The target was RNA 2',3'-cyclic phosphodiesterase from Pseudonocardiaceae.

Target sequence: MRAFTALWPSEHVVDDLAAALQAVRDRSGAPQPGLRFGSLSKWHLTLCFHGELADPAAEAHRLRASVRDLPAPRLRLAGAGTFPGVLWVGVRPEGEADSEALTSLVTAAGGEPDDYRPHLTLARWDRRRPKPADLVAALADYAGPVWQPATVALLASGAGDTAEFTSLAEFPLER

Starting minibinder sequence: MEEDWAEIYDELLDRYEEEFREFFRSSGIDFDEEFIEDFVEEFMERVSEEFLESGEPKNRETFERIARRIFRMYAYRLQ

Predicted structure:
């Protein structure tokens, strides 16, 4: 079972980004070949990818203990960029305390803060092909509304590119 | 007992090729044989570089831990 720990954007954040993305796509005229957009219902911010879990219940127990009483950071989606084969929107903590809160969540989830680049994946393509520079430029000035994630979720990805993740556990954050 | 680094390297190469195939398939990331071979070669080069530069003990445990961390970072970015 391949699992990861993540934060969910709230509904109004998803709605704002979806409207901005649709407007950009309407203006671009022609779809870019090979660029595959993810489902809105799967939009998330990964804190840590665990890979294959031998004991998901033990991992859920560890996460419950490690995230207990940690504060929910105030975040916004802002800007756009790429990793090889990935188009993303950035995640910006509102202030220094929120940046520290996010770093604490990454550490608690088992991630590496020095390797962490907070982002929300919009689309993927074959990295041997050119990146979607027009979309990156069109979203460069995007700034969404502030939210505080309500929970930390332990999620499993299914076989293939099915529409939904399986929620293994969710833990409340202090708001 | 001394470590056989060529054997360890080949074992991890085979293991992480399978790990990345499973990850790509479950994530809906398209790949052909050339793509996965080049990707895993790049991955193993990155692991080897960090292993040599880490300043940590040069043993199999350290090599495997670094490989797992870098695999998780790549998967994180592709997720």
């Amino acid at each position: 079972m391949r699992a990861f720990t993540a934060l969910w954007p709230s509904e109004h954040v998803v709605d704002d980004l979806a409207a901005a993305l649709q407007a950009v796509r309407d203006r671009s005229g022609a779809p870019q070949p090979g660029l595959r957009f993810g489902s809105l219902s799967k939009w998330h911010l990964t804190l840590c990818f665990h890979g294959e879990l031998a004991d998901p219940a033990a991992e859920a127990h560890r996460l419950r203990a490690s995230v207990r009483d940690l504060p929910a950071p105030r975040l916004r989606l802002a800007g756009a960029g790429t990793f090889p084969g990935v188009l993303w929107v950035g995640v910006r903590p509102e202030g220094e305390a929120d940046s520290e809160a996010l770093t604490s969540l990454v550490t608690a989830a088992g991630g590496e803060p020095d390797d962490y680049r907070p982002h929300l994946t919009l689309a993927r393509w074959d990295r041997r092909r050119p990146k979607p520079a027009d979309l990156v430029a069109a979203l460069a000035d995007y700034a969404g509304p502030v939210w505080q994630p309500a929970t930390v979720a332990l999620l499993a990805s299914g076989a293939g590119d099915t529409a939904e993740f399986t929620s293994l556990a969710e833990f409340p954050l202090e708001r | 007992m001394e470590e056989d680094w060529a054997e360890i390297y080949d074992e991890l190469l085979d293991r992480y090729e399978e790990e990345f195939r499973e990850f790509f398939r479950s994530s809906g990331i398209d790949f052909d044989e050339e793509f996965i071979e080049d990707f895993v070669e790049e991955f193993m080069e990155r692991v080897s570089e960090e292993f040599l530069e880490s300043g940590e003990p040069k043993n199999r445990e350290t090599f495997e831990r670094i490989a797992r961390r870098i695999f998780r970072m790549y998967a994180y970015r592709l997720q």

All structures and binding outcomes below were predicted by computation, and none was measured.

## Design 1

The binder was changed by Phe23Gln, and the predicted consequence was impaired binding. Both side chains lay against target Phe49 from helix 1, but a polar amide was probably a poorer partner for that ring than another aromatic. The starting sequence remained the template.

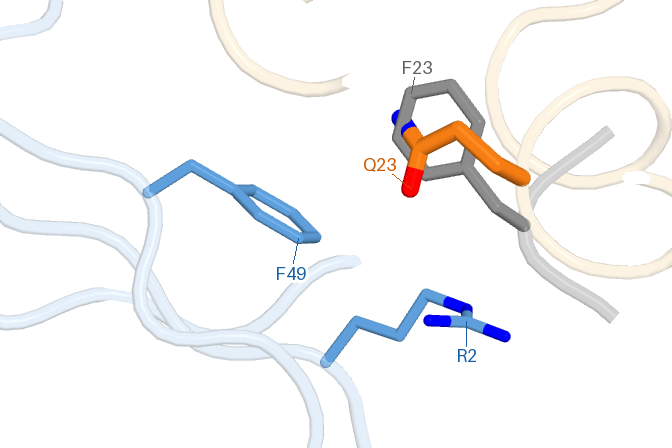
Phe23Gln near target Arg2 and Phe49, with the old side chain gray, the new one orange and target residues blue. Each close-up shows one of several predicted models, with close polar atoms joined by dashes; the discussion ignores those that don't recur across predictions.

## Design 2

For Asp30Asn/Asp32Phe/Arg72Asp/Tyr76Phe, predicted binding deteriorated sharply. No reliable complex was obtained. The two loop aspartates had formed salt bridges with target Arg36 and Arg128, Arg72 had hydrogen-bonded to the target backbone at Phe49 and Gly110, and Tyr76 to target Arg117 and His119. Each substitution removed a charge or hydroxyl, so none could be singled out.

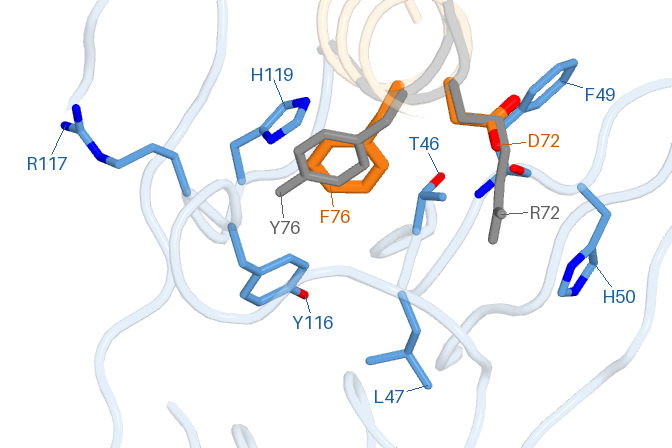
Tyr76Phe and Arg72Asp, overlaid on the template's pose near target Phe49, His50, Arg117 and His119.

## Design 3

Ser26Asp outperformed the template in predicted binding. The helix 1 serine had only grazed the target, whereas aspartate formed a salt bridge with target Arg2 and a backbone hydrogen bond with target Gly160. Binder Glu22 also paired with Arg2, suggesting that this positive charge rewarded acidic neighbors. The variant became the template.

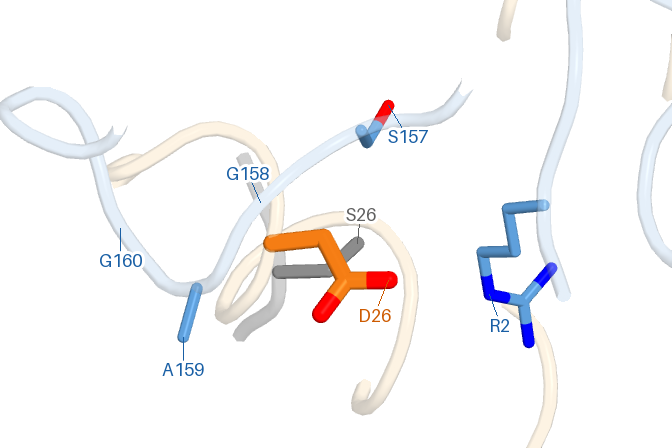
Ser26Asp beside target Arg2 and the Ser157–Gly160 segment.

## Design 4

Gly28Glu/Phe71Tyr/Tyr76Ser gave a predicted improvement. Residue 28, in the loop, gained a backbone hydrogen bond to target Arg36, and Tyr71 settled against target Phe49, which phenylalanine had only brushed. Ser76 gave up the tyrosine's packing on target Thr46, Tyr116 and His119 and its bond to the Arg117 backbone, while binder Met73 and Arg77 engaged target Asp115. The smaller residue may have let helix 3 reseat, although its effect was not isolated. All three were carried forward.

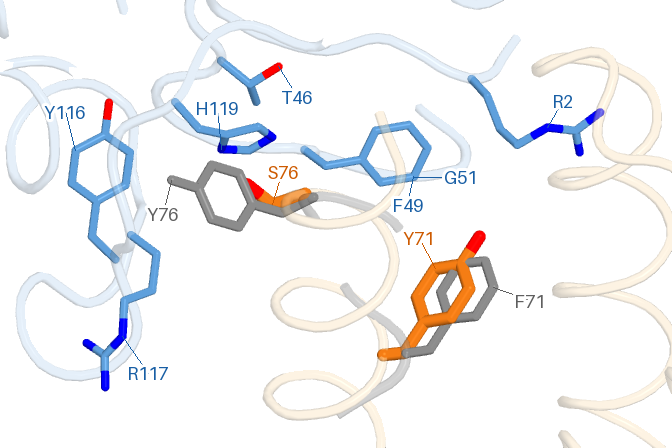
Tyr76Ser and Phe71Tyr near target Thr46, Phe49, Tyr116 and His119.

## Design 5

With Phe43Val, the predicted strength of binding shrank greatly. No dependable pose emerged, yet Phe43 in helix 2 had made no lasting contact with the target. Its bulk may instead have supported the binder's own fold.

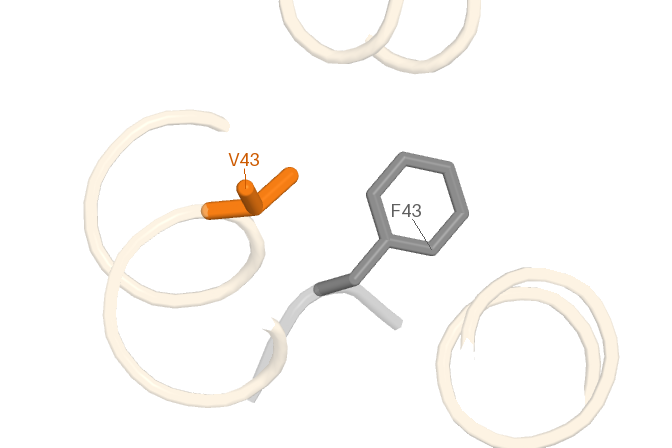
Phe43Val, with no target residue close enough to be drawn.

## Design 6

Glu28Pro/Asp30Ser/Phe35Ile/Gln79Arg was evaluated, and the predicted verdict was a heavy loss. The complex could not be modelled with confidence. In the template, residue 28 bonded to target Arg36, Asp30 hardly reached it, Phe35 lay against target Arg127 and Arg128, and Gln79 contacted target Phe4 and Arg124. Proline might have distorted the loop, or Arg79 been repelled by Arg124.

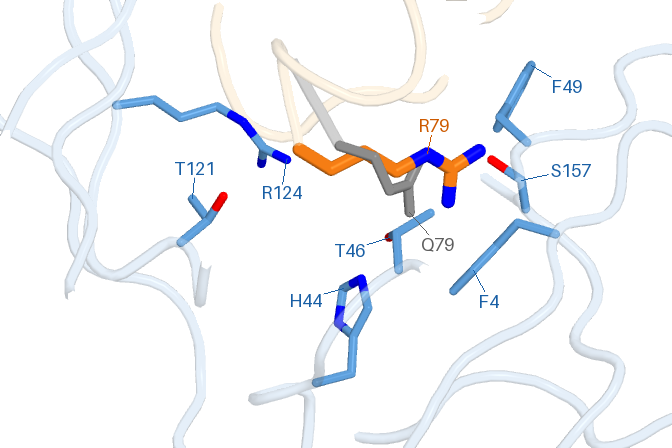
Gln79Arg, overlaid on the template's pose near target Phe4, Phe49 and Arg124.

## Design 7

The Tyr71Trp substitution brought a severe predicted impairment. Tryptophan still rested on target Phe49, and packing against target Arg2 merely shifted from binder Glu22 to Asp26. These contacts did not explain the loss, though the larger ring may have fitted poorly.

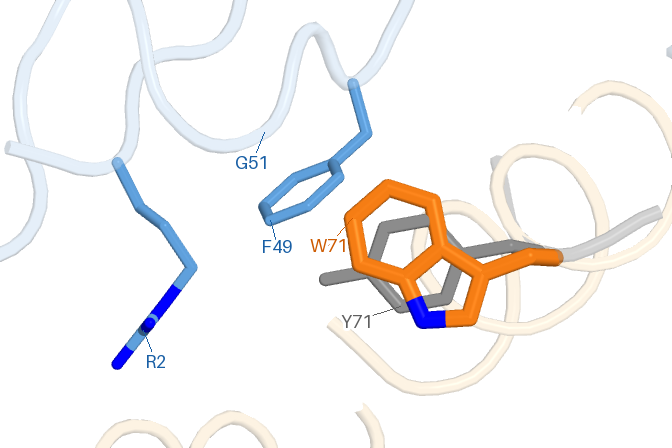
Tyr71Trp beside target Arg2, Phe49 and Gly51.

## Design 8

For Glu3Gly/Phe23Leu/Arg72Lys, modelled binding declined. Position 3 stayed clear of the target, and Leu23 still contacted target Phe49, though without a ring. Lys72 lost the arginine's hydrogen bonds to the target backbone at Phe49 and Gly110. Either interface change could have contributed.

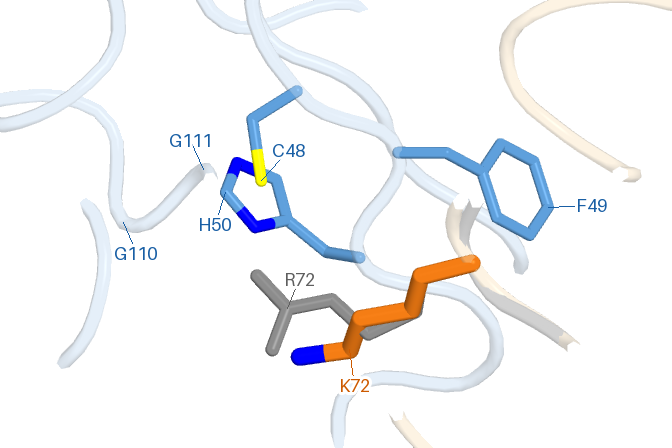
Arg72Lys near target Phe49, His50 and Gly110.

## Design 9

Glu50Arg/Arg72Lys/Ala75Gly/Gln79Leu was predicted to bind better than the template. Like glutamine, the terminal Leu79 contacted target Phe4 and Arg124, but it added packing on target Phe49 and backbone hydrogen bonds to target His44 and Thr121. Gly75 largely withdrew from Phe49, perhaps making room for a leucine suited to this aromatic patch. Arg50 just reached target Asp115. Lys72 now packed on Phe49 and bonded to the target Gly110 backbone, so its behavior apparently depended on context. The four were adopted together.

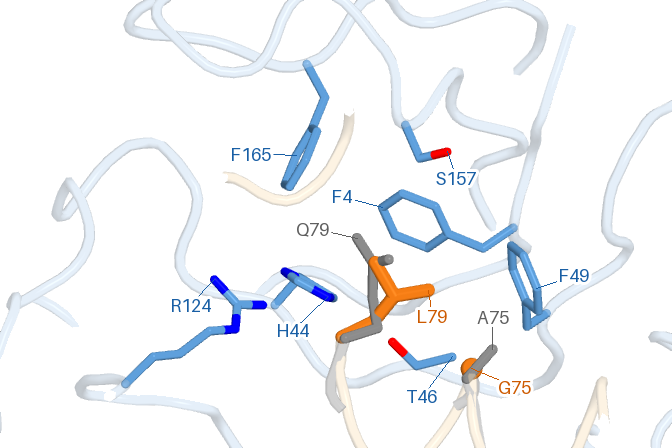
Gln79Leu and Ala75Gly near target Phe4, His44, Phe49 and Arg124.

## Design 10

Asp30Gln/Asp32Ser/Glu42Tyr/Arg69Met produced a major predicted impairment. No credible pose was found. Asp30 had contributed little contact, but Asp32, Glu42 and Arg69 had formed salt bridges with target Arg128, Arg127 and Asp115, respectively. Neutralizing all three plausibly removed too much charge complementarity.

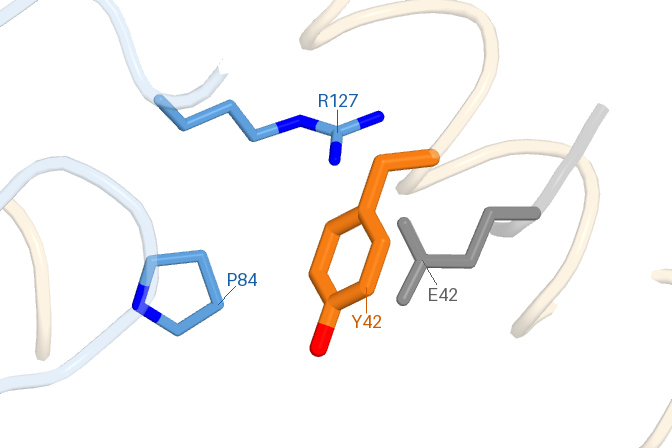
Glu42Tyr beside target Pro84 and Arg127.

## Design 11

With Met73Val, predicted binding weakened drastically. Methionine had packed against target Asp115, and valine touched both this residue and target Glu112. Elsewhere, binder Arg50 gained a salt bridge to Asp115, while Glu22, Asp26 and Phe35 lost packing on target Arg2, Gly158 and Arg128. The β-branched valine, a poorer helix former, may have disturbed the seating of helix 3.

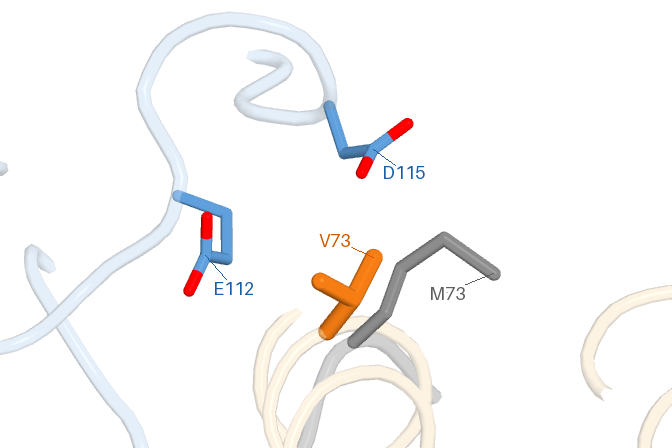
Met73Val beside target Glu112 and Asp115.

## Design 12

Phe39Leu/Glu42Asn/Arg77Val was assessed as a large predicted loss. The two helix 2 substitutions abolished the packing and salt bridge at target Arg127. Val77 kept contact with target Phe83 and His119 but lost the hydrogen bond to the Asp115 backbone. Removing a positive charge near target Arg117 evidently did not compensate.

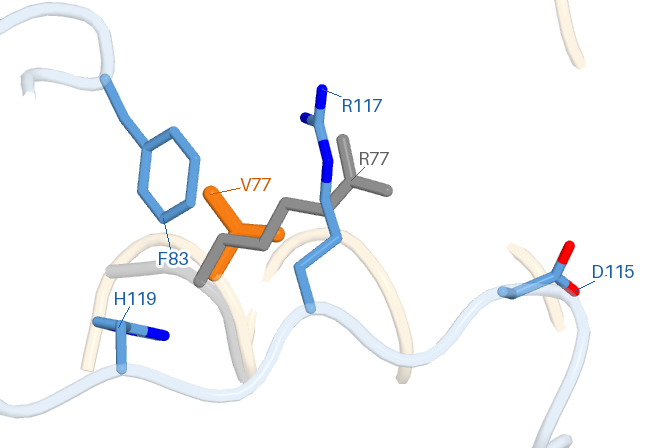
Arg77Val among target Phe83, Asp115, Arg117 and His119.

## Design 13

Introducing Glu28Leu/Glu42Tyr/Arg69Glu strongly impaired predicted binding. Residue 28 traded contacts with target Gly160 and Asp161 for packing on Ala163 and Glu164. Tyr42 lay against target Pro84 and Arg127 but could not form the salt bridge. Glu69 disengaged from target Glu112 and Asp115, as expected of an acid facing acids.

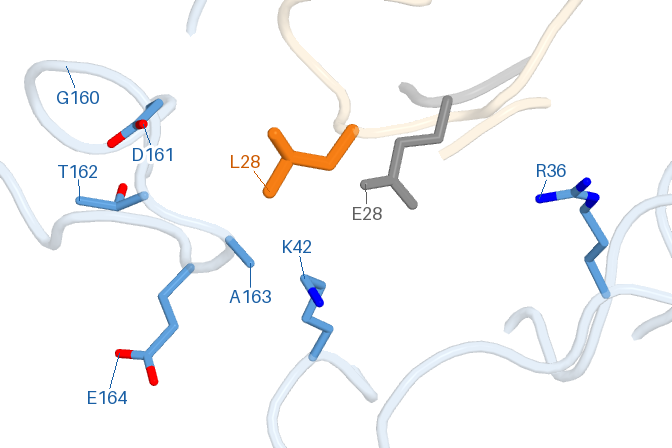
Glu28Leu near target Arg36 and the Gly160–Glu164 segment.

## Design 14

For Phe23Leu/Lys72Asn/Met73Val/Leu79Gln, binding was predicted to deteriorate markedly. Leu23 and Asn72 both still touched target Phe49, but the bond from residue 72 to target Gly110 disappeared. Gln79 lost contact with target Phe4 and His44. Val73 again met target Glu112 and Asp115 and, given design 11, might alone have accounted for much of the decline.

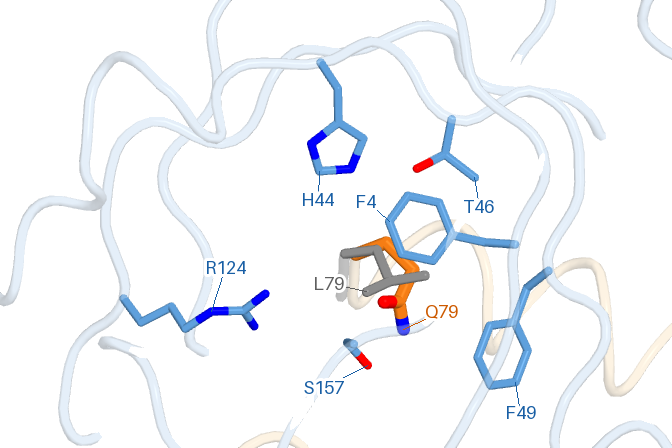
Leu79Gln near target Phe4, His44, Thr46 and Phe49.

## Design 15

Phe35Ser roughly paralleled the template in predicted binding. Serine preserved contact with target Arg127 and Arg128 and added a hydrogen bond to target Asp126. Binder Phe31 came to pack on Asp126 and Arg127, while binder Asp32 lost its salt bridge to Arg128. These changes apparently balanced, and the template kept Phe35.

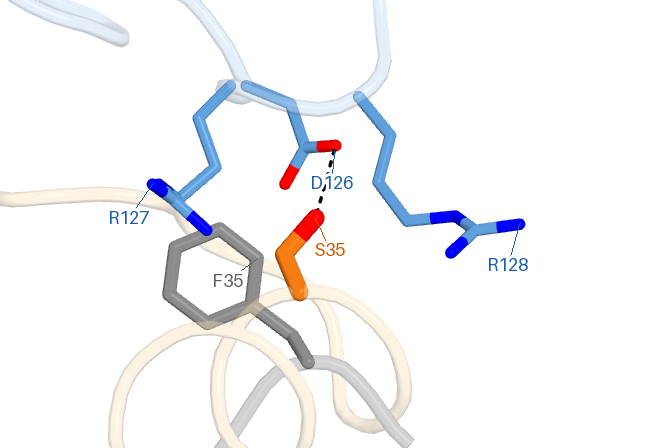
Phe35Ser beside target Asp126, Arg127 and Arg128.

## Design 16

Phe23Met/Arg69Gln/Lys72Arg/Leu79Glu led to a steep predicted impairment. No trustworthy pose was obtained. Residues 23, 72 and 79 had all packed around target Phe49, and Arg69 had paired with target Asp115. Arginine at 72 had been tolerated earlier, so likelier causes were the lost ring, the lost positive charge or a carboxylate placed against target Phe4 and Phe49.

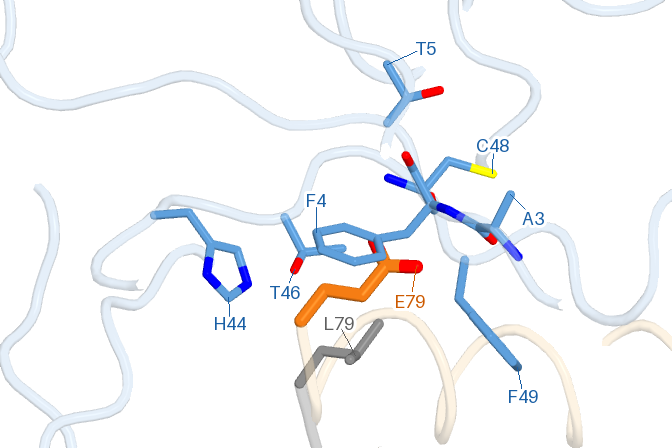
Leu79Glu, overlaid on the template's pose near target Phe4, His44 and Phe49.

## Design 17

With Asp26Asn/Glu28Ala/Ser76Lys/Leu78Pro, predicted binding strength fell greatly. The binder could not be placed reliably. Asn26 lacked the charge that had paired with target Arg2, and Ala28 the side chain that had reached target Asp161. Lys76 added bulk and charge where serine had skimmed the target, and proline may have distorted the end of helix 3, whose backbone bonded to target Arg124. These effects could not be separated.

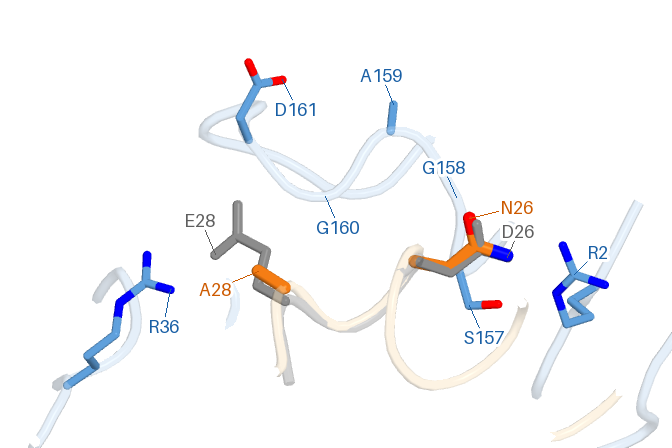
Asp26Asn and Glu28Ala, overlaid on the template's pose near target Arg2, Arg36, Gly160 and Asp161.

## Design 18

Trp5Leu/Glu19Gln/Ser27Leu/Asp30Pro was evaluated, and the predicted verdict was a gain. Leu27 packed on target Arg124, where serine had made a backbone hydrogen bond, and Pro30 packed on target Arg36, which aspartate had scarcely reached. Both plausibly exploited the nonpolar stems of these arginines. Leu5 remained off the interface, and Gln19 lightly touched target Glu52. Binder Phe23 also gained packing on target Arg2, and Asp26 a hydrogen bond to target Ser157. All four were retained, with their individual contributions unresolved.

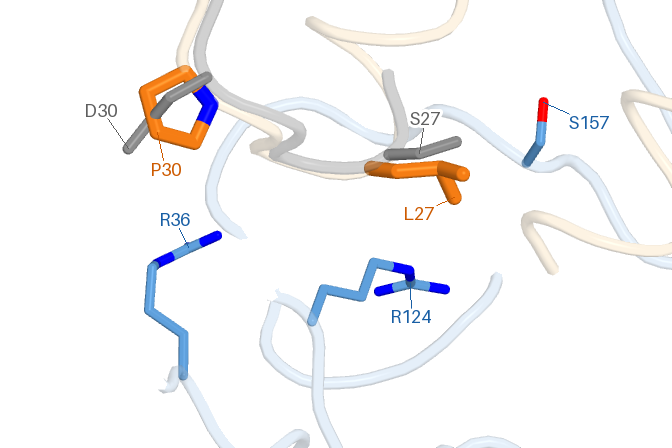
Ser27Leu and Asp30Pro near target Arg36, Arg124 and Ser157.

## Final design and target preferences

Design 18, which also carried the substitutions of designs 3, 4 and 9, was the best overall. Its interface was modelled confidently, and it was predicted to bind far better than the starting binder.

Final sequence: MEEDLAEIYDELLDRYEEQFREFFRDLEIPFDEEFIEDFVEEFMERVSERFLESGEPKNRETFERIARRIYKMYGSRLL

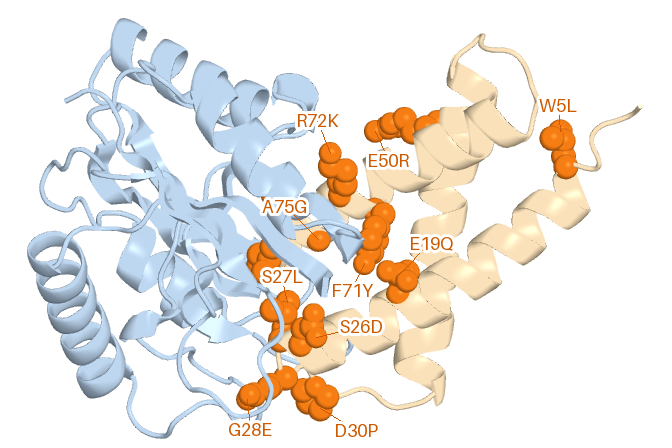
The final complex, with the target pale blue, the binder pale orange and side chains differing from the start shown as orange spheres.

The predictions favored a nonpolar cluster around target Phe49 and Phe4, built from binder Phe23, Tyr71 and Leu79, with small residues at 75 and 76. The backbone of binder residues 77–79 anchored this region through hydrogen bonds to target His44, His119, Thr121 and Arg124.

Around it, the favored designs matched the target's charges: binder Glu22 and Asp26 faced target Arg2, Glu42 faced Arg127, and Arg69 faced Glu112 and Asp115. Binder Leu27, Ile29, Pro30 and Phe39 supplied nonpolar packing against target arginines. Ser26Asp was the only gain attributable to one substitution, and most other preferences were inferred from combined changes.

The predictions disfavored glutamine at binder position 23, tryptophan at 71, and valine at 73 or 43, although position 43 lay outside the interface. Variants that neutralized or reversed the charges at 42 or 69 also fared poorly, whereas position 35 tolerated serine even with the Asp32 salt bridge lost.